The target is a thioesterase family protein from Atopococcus tabaci. The binder, a nanobody (VHH), meets it at a site made of an acidic loop, a second loop and the neighboring strands and helices.

Target sequence: MTTTSTLTFTVKETETAQSVGSGGLPVLSTPHMIAYMEHTAWKAVENELDDVQTTVGTAVDIKHLTSTDVGKEVELTATLTASSEKTLTFHVEARADGRLIGEGTHQRAVITVDRFLESVK

Starting nanobody sequence: QVQLVESGGGLVQAGGSLRLSCAASGFTFSKTTMDWYRQAPGKEREWVAAIFKSGSLTDYADSVKGRFTISRDNAKNTVYLQMNSLKPEDTAVYYCYVDRYGDYWGQGTQVTVSA

Computed backbone of the complex, before any changes:
Amino acid sequence: MTTTSTLTFTVKETETAQSVGSGGLPVLSTPHMIAYMEHTAWKAVENELDDVQTTVGTAVDIKHLTSTDVGKEVELTATLTASSEKTLTFHVEARADGRLIGEGTHQRAVITVDRFLESVK
Amino acid sequence: QVQLVESGGGLVQAGGSLRLSCAASGFTFSKTTMDWYRQAPGKEREWVAAIFKSGSLTDYADSVKGRFTISRDNAKNTVYLQMNSLKPEDTAVYYCYVDRYGDYWGQGTQVTVSA
């Protein structure tokens, strides 16, 4: 199975470690790099799901390899590498200026929206 | 109203093959994820496989991966389960399933695999 999505994000001041409270420096925060990764994986499969379904993130195991300044473009690639028991596993890569800034794996569960929202009440 | 009708079950020797079919109506089949479940005697119903709307994305329970293949024909509103290398532990009633703002099940088709 080879489902891949590539999206580009521009680092905003609101997405820095300083701004999100994950560190003191005005560079892309690890949590928000993960948010880019999740978004890209979410969109990679959304068009295959029916209108009562979506995916929700269940695990991340990533490395943030290089700092990235506000205003830089980050290219996110999410590739579906495995599925089992309605859990989808993605390889995710983030690149800026052609250099790998982060990579790892991300898992998302396929859920039925109404049933899922009812279960968390 | 949603209707699901399974067929193709039967008695088969271990190592054999069967192909199940599920004819669907009452919803837009081509835009809908379809699932197979099974229930062995004395056990809870367990998920077997899913096929998403285009048929290019599929998913399987670990116990059947490599042996079972789910497929669909959107022109015929039909989902299939090709079951190869059958084992006695595959013996169960097999159900077609869809979630359309509620759970909809077919009547089930019996698969019996003899040693």

Numbering is sequential along each chain and follows no antibody scheme. On the target, the site comprises the acidic stretch from Asn47 to Gln53, the segment from Ser83 to Thr87, and a patch from Val110 to Arg115. All complexes described here are computer models, and the binding outcomes drawn from them are predictions, not measurements.

Step 1 makes the substitutions D59E and D99N in the starting nanobody, and predicted affinity is essentially unchanged. In CDR2, Glu59 trades hydrogen bonds with target Ser83, Ser84 and Lys86 for one to the Thr87 backbone. In CDR3, Asn99 gives up bonds to target Thr112 and Arg115 and rests against Val52. The new contacts may offset the lost ones, and the starting sequence remains the working design.

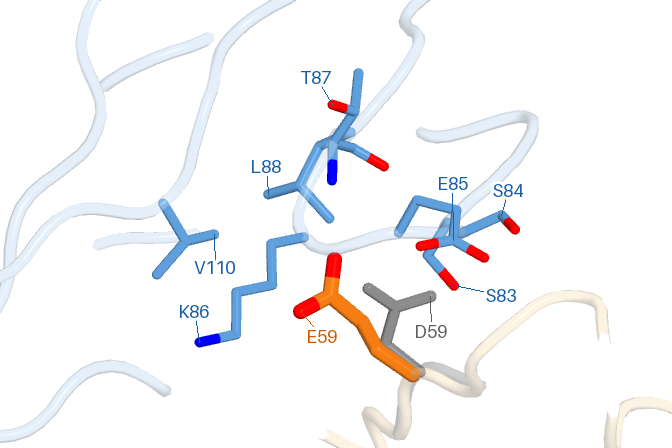
D59E beside target Ser83 to Leu88, with the old side chain gray, the new one orange and target residues blue. The close-ups each come from a single predicted structure, whose polar contacts are dashed; some don't hold up in repeat predictions, and the text doesn't count them.

Step 2 combines L57Y and Y101L, and predicted affinity decreases sharply. Beforehand, Leu57 in CDR2 lies against target Met1 and Glu48, and Tyr101 in CDR3 against target Val52. The variant cannot be placed reliably on the target, so there are no new contacts to interpret.

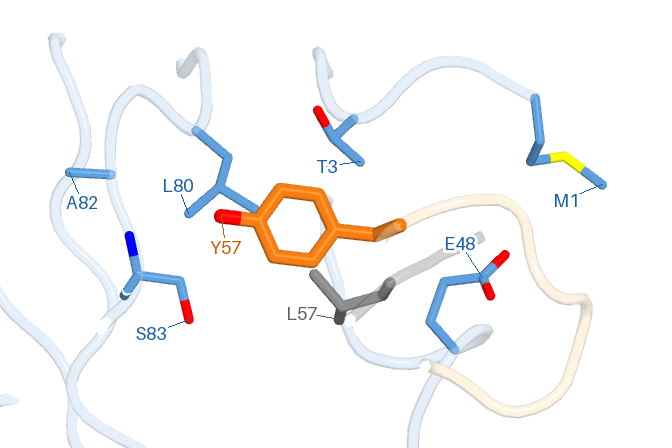
L57Y near target Met1, Glu48 and Leu80.

With L57M and D59S in step 3, predicted affinity decreases. Binder Met57 shifts from target Met1 to Val45 and Leu80. Binder Ser59 still touches target Ser83 but makes none of the aspartate's hydrogen bonds, a loss that the new packing may not repay.

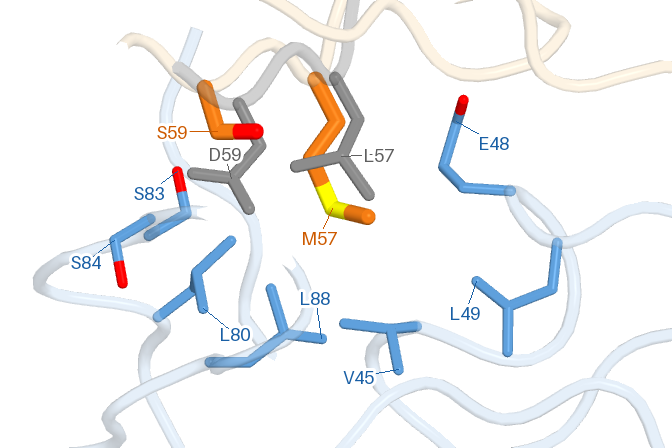
L57M and D59S near target Val45, Glu48, Leu80 and Ser83.

Step 4, T32D with L57G, brings a large decrease in predicted affinity. No dependable model of the complex emerges. Plausibly, glycine forfeits the leucine's packing, while Asp32 in CDR1 puts a negative charge beside target Asp50.

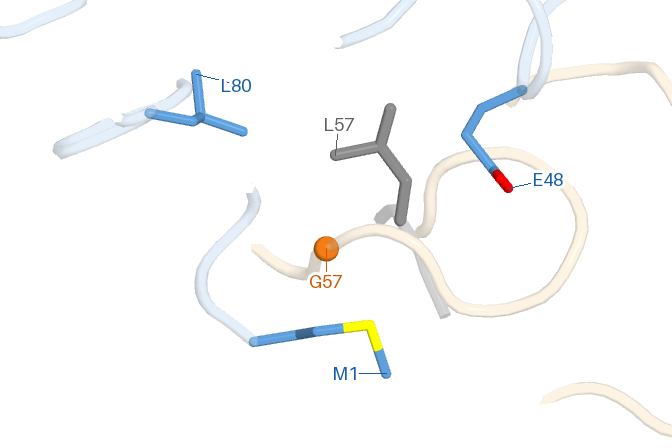
L57G near target Met1, Glu48 and Leu80.

Step 5 introduces F52Y and D103E, and predicted affinity increases. Tyr52 in CDR2 keeps an aromatic ring against target Leu49 and Val110. In CDR3, the longer Glu103 preserves the salt bridge to target Arg115 and also lies against that residue. Target Lys86 meanwhile switches from binder Asp35 to binder Tyr37. Conserved chemistry with extra packing may explain the gain, though neither substitution is tested alone. Both enter the working design.

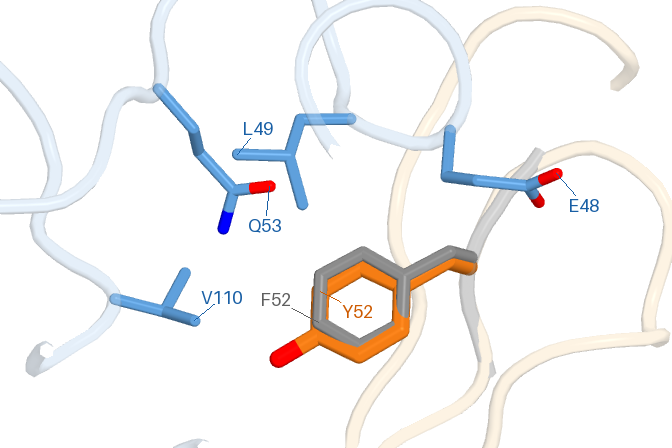
F52Y beside target Glu48, Leu49, Gln53 and Val110.

In step 6, K31N and T58Q leave predicted affinity about level. Residue 31 in CDR1 only grazes target Asp50 in either form. Residue 58 in CDR2 bonds to target Ser83 through its backbone, which probably makes the side chain exchange easy to tolerate. Neither substitution is kept.

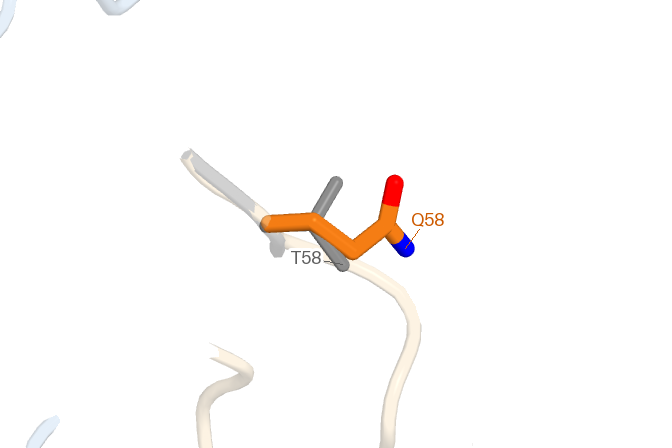
T58Q, with no target residue close enough to be drawn.

Step 7 pairs K53F with D59E, and predicted affinity decreases steeply. Lys53 in CDR2 donates hydrogen bonds to the backbone of target Asn47 and Leu49, whereas phenylalanine offers this acidic stretch only nonpolar contact. Binder Glu59 retains bonds to the backbone of target Glu85 and Lys86. Because D59E is tolerated in step 1, losing the lysine is the likelier cause, although the backgrounds differ.

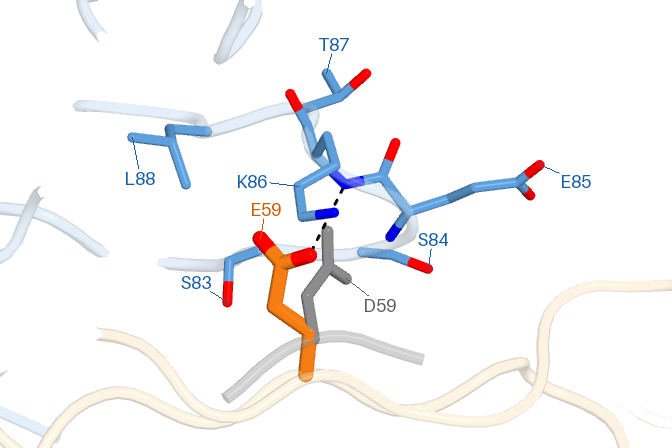
D59E alongside target Ser83 to Leu88.

T33N and R100Y follow in step 8, with a large decrease in predicted affinity. Asn33 in CDR1 maintains the threonine's hydrogen bonds to target Asp50 and Gln53. In CDR3, however, Arg100 forms salt bridges with target Asp50 and Asp51, and its replacement finds no lasting partner. The loss of charge pairing is a reasonable explanation.

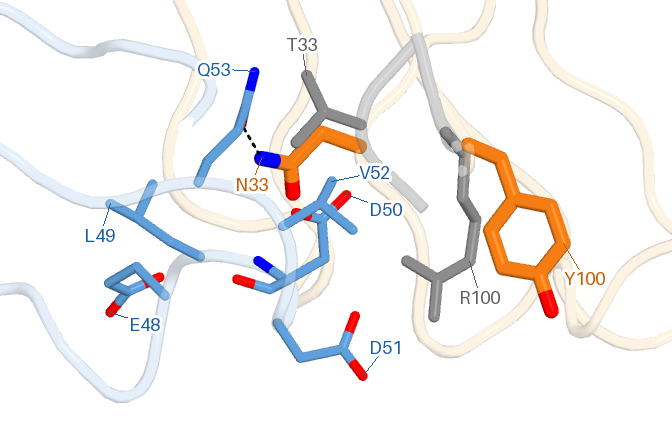
T33N and R100Y near target Asp50, Asp51, Val52 and Gln53.

Step 9 tests Y52R and S56R, which together decrease predicted affinity greatly. In CDR2, Arg56 turns a hydrogen bond with target Glu48 into a salt bridge. Yet binder Arg52 lacks the ring's contact with target Val110, and binder Thr33 lets go of target Gln53. Added positive charge apparently cannot compensate for that disrupted fit.

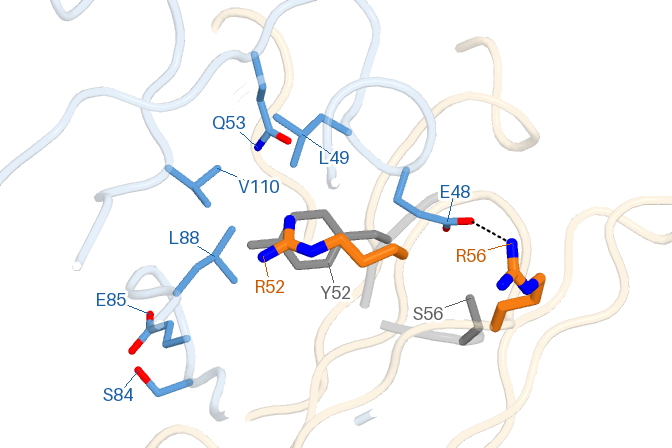
Y52R and S56R near target Glu48, Leu49, Gln53 and Val110.

Step 10 tests D35N and D99Y, which together increase predicted affinity. In CDR3, Asp99 has a hydrogen bond to target Thr112 and a salt bridge to Arg115. The tyrosine instead spreads across target Val52, Thr112, Asp114 and Arg115 and hydrogen bonds to Asp114. Binder residue 35 goes from a marginal contact with target Lys86 to no persistent contact. The broad aromatic packing is the more visible change, but removing the charge of binder Asp35 could also contribute. Both substitutions are carried forward.

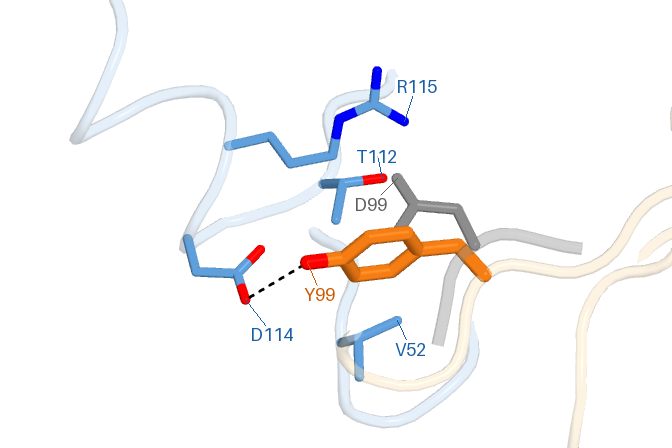
D99Y beside target Val52, Thr112, Asp114 and Arg115.

After T33V and G55R in step 11, predicted affinity decreases sharply. Valine resembles binder Thr33 in shape but lacks the hydroxyl that bonds to target Asp50 and Gln53. In CDR2, Arg55 replaces a glycine near target Glu48 without forming a stable contact. Lost hydrogen bonds, reduced loop flexibility or both could be responsible.

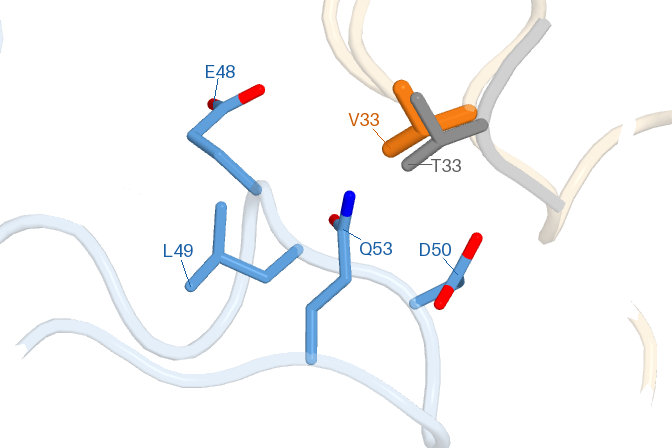
T33V beside target Leu49, Asp50 and Gln53.

Step 12, T32H with S54K, decreases predicted affinity. Binder residue 32 stays at the fringe of target Asp50. Ser54 in CDR2 holds target Glu48 through both its backbone and its hydroxyl, while lysine merely leans on target Asn47. This suggests that a small, well-placed donor suits the glutamate better than a long cation does.

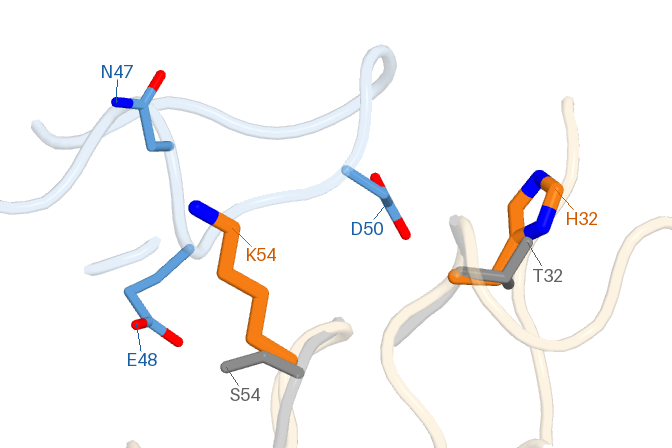
T32H and S54K near target Asn47, Glu48 and Asp50.

Step 13 makes T32A and T33I, and the result is a decrease in predicted affinity. Binder Ala32 remains peripheral. Binder Ile33 contacts target Leu49 and Gln53 but loses all the threonine's hydrogen bonds, and binder Tyr99 loses its bond to target Asp114. As with valine, nonpolar contact seems a poor exchange for the hydroxyl.

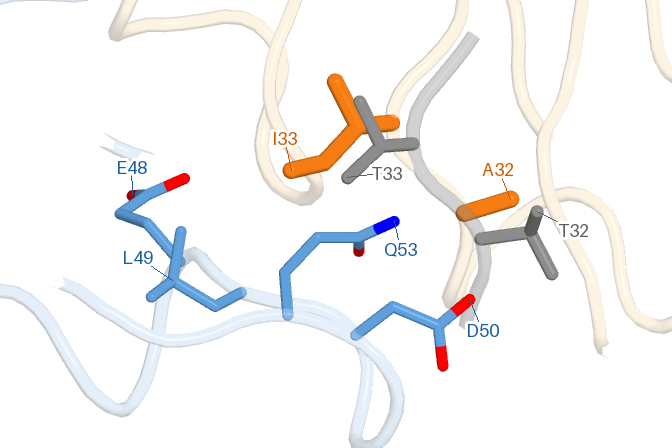
T32A and T33I near target Leu49, Asp50 and Gln53.

S54N and L57R, in step 14, produce a large decrease in predicted affinity. Binder Arg57 gains a salt bridge to target Glu48 and a hydrogen bond to target Thr3. However, binder residues 54 and 56 stop hydrogen bonding to that glutamate, and binder Thr58 loses its bond to target Ser83. The original network appears to be worth more than the new ion pair.

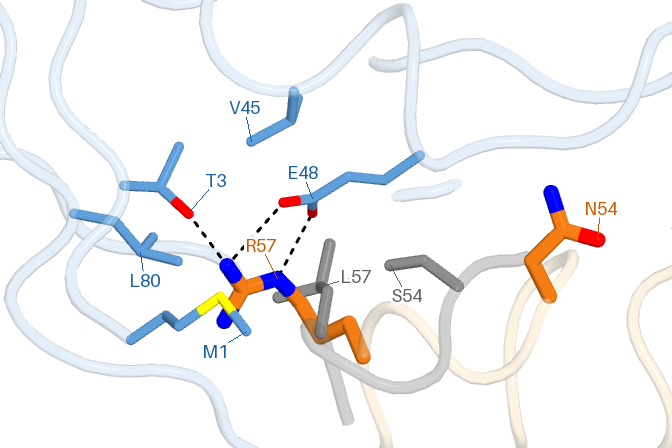
S54N and L57R near target Met1, Thr3 and Glu48.

Step 15 combines Y52E and D59N, and predicted affinity decreases strongly. Binder Glu52 still meets target Leu49 but no longer Glu48 or Val110, and it brings a probably unfavorable negative charge to the acidic stretch. Binder Asn59 keeps most of the aspartate's bonds, though not the one to the backbone of target Lys86.

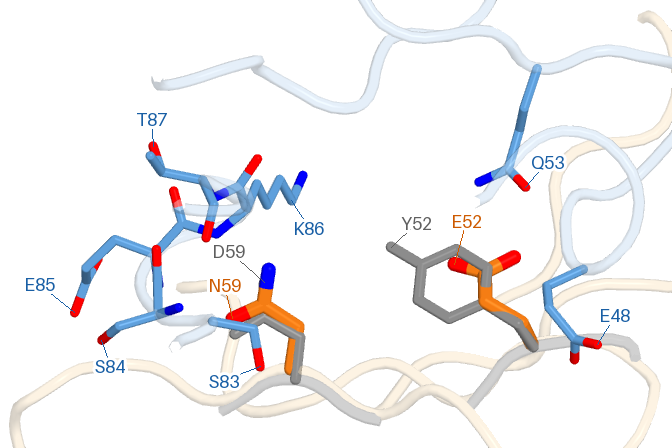
Y52E and D59N near target Glu48, Gln53 and Ser83 to Thr87.

With Y99W and Y101R in step 16, predicted affinity decreases. Binder Trp99 covers target Val52, Thr112 and Arg115 but does not engage Asp114. Binder Arg101 gives up the tyrosine's contact with target Val52 and settles on nothing else. Either loss could account for the result.

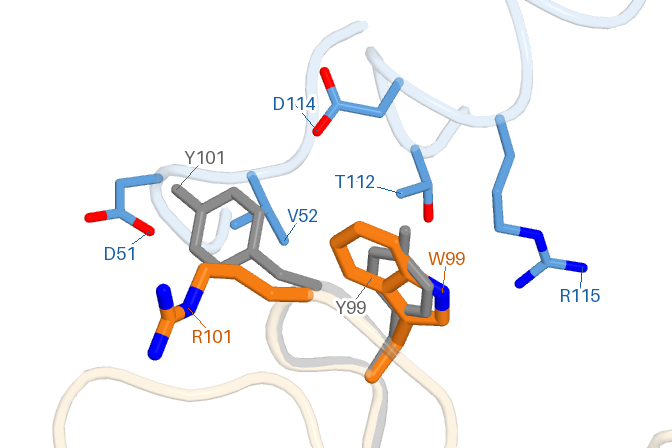
Y99W and Y101R near target Val52, Thr112, Asp114 and Arg115.

The best design is the working design from step 10, carrying D35N, F52Y, D99Y and D103E. Its predicted affinity is far above that of the starting nanobody, and its interface is modeled with confidence.

Final nanobody sequence: QVQLVESGGGLVQAGGSLRLSCAASGFTFSKTTMNWYRQAPGKEREWVAAIYKSGSLTDYADSVKGRFTISRDNAKNTVYLQMNSLKPEDTAVYYCYVYRYGEYWGQGTQVTVSA

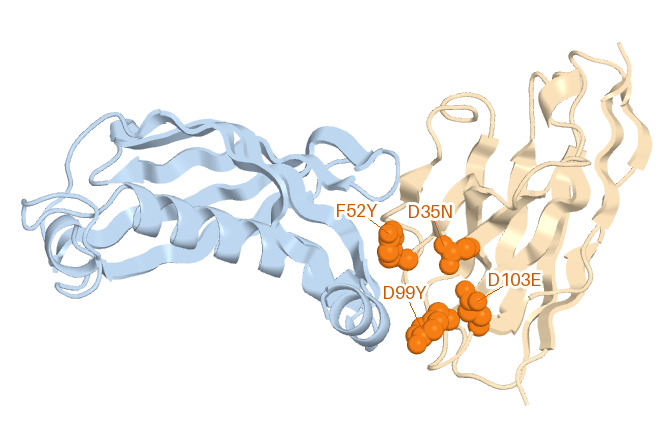
The whole final complex, with the target pale blue, the binder pale orange and the side chains that differ from the start as orange spheres.

Because the substitutions come in pairs, preferences at single positions are inferences. Against the target's acidic stretch, the predictions favor small hydroxyl side chains at binder positions 33, 54 and 56, with lysine at 53 and arginine at 100. They also favor binder tyrosines: at 52 against target Leu49 and Val110, at 99 reaching target Asp114, and at 101 over target Val52. Completing the interface, binder Leu57 lies on target Met1 and Glu48, binder Asp59 bonds to the backbone of target Ser84 to Lys86, and binder Glu103 pairs with target Arg115.

In the binder, the predictions disfavor nonpolar residues at 33 or 53, charged residues at 52 and replacement of Leu57. They also argue against adding positive charge simply because the site is acidic, since every step that introduces an arginine or lysine loses existing contacts and decreases predicted affinity.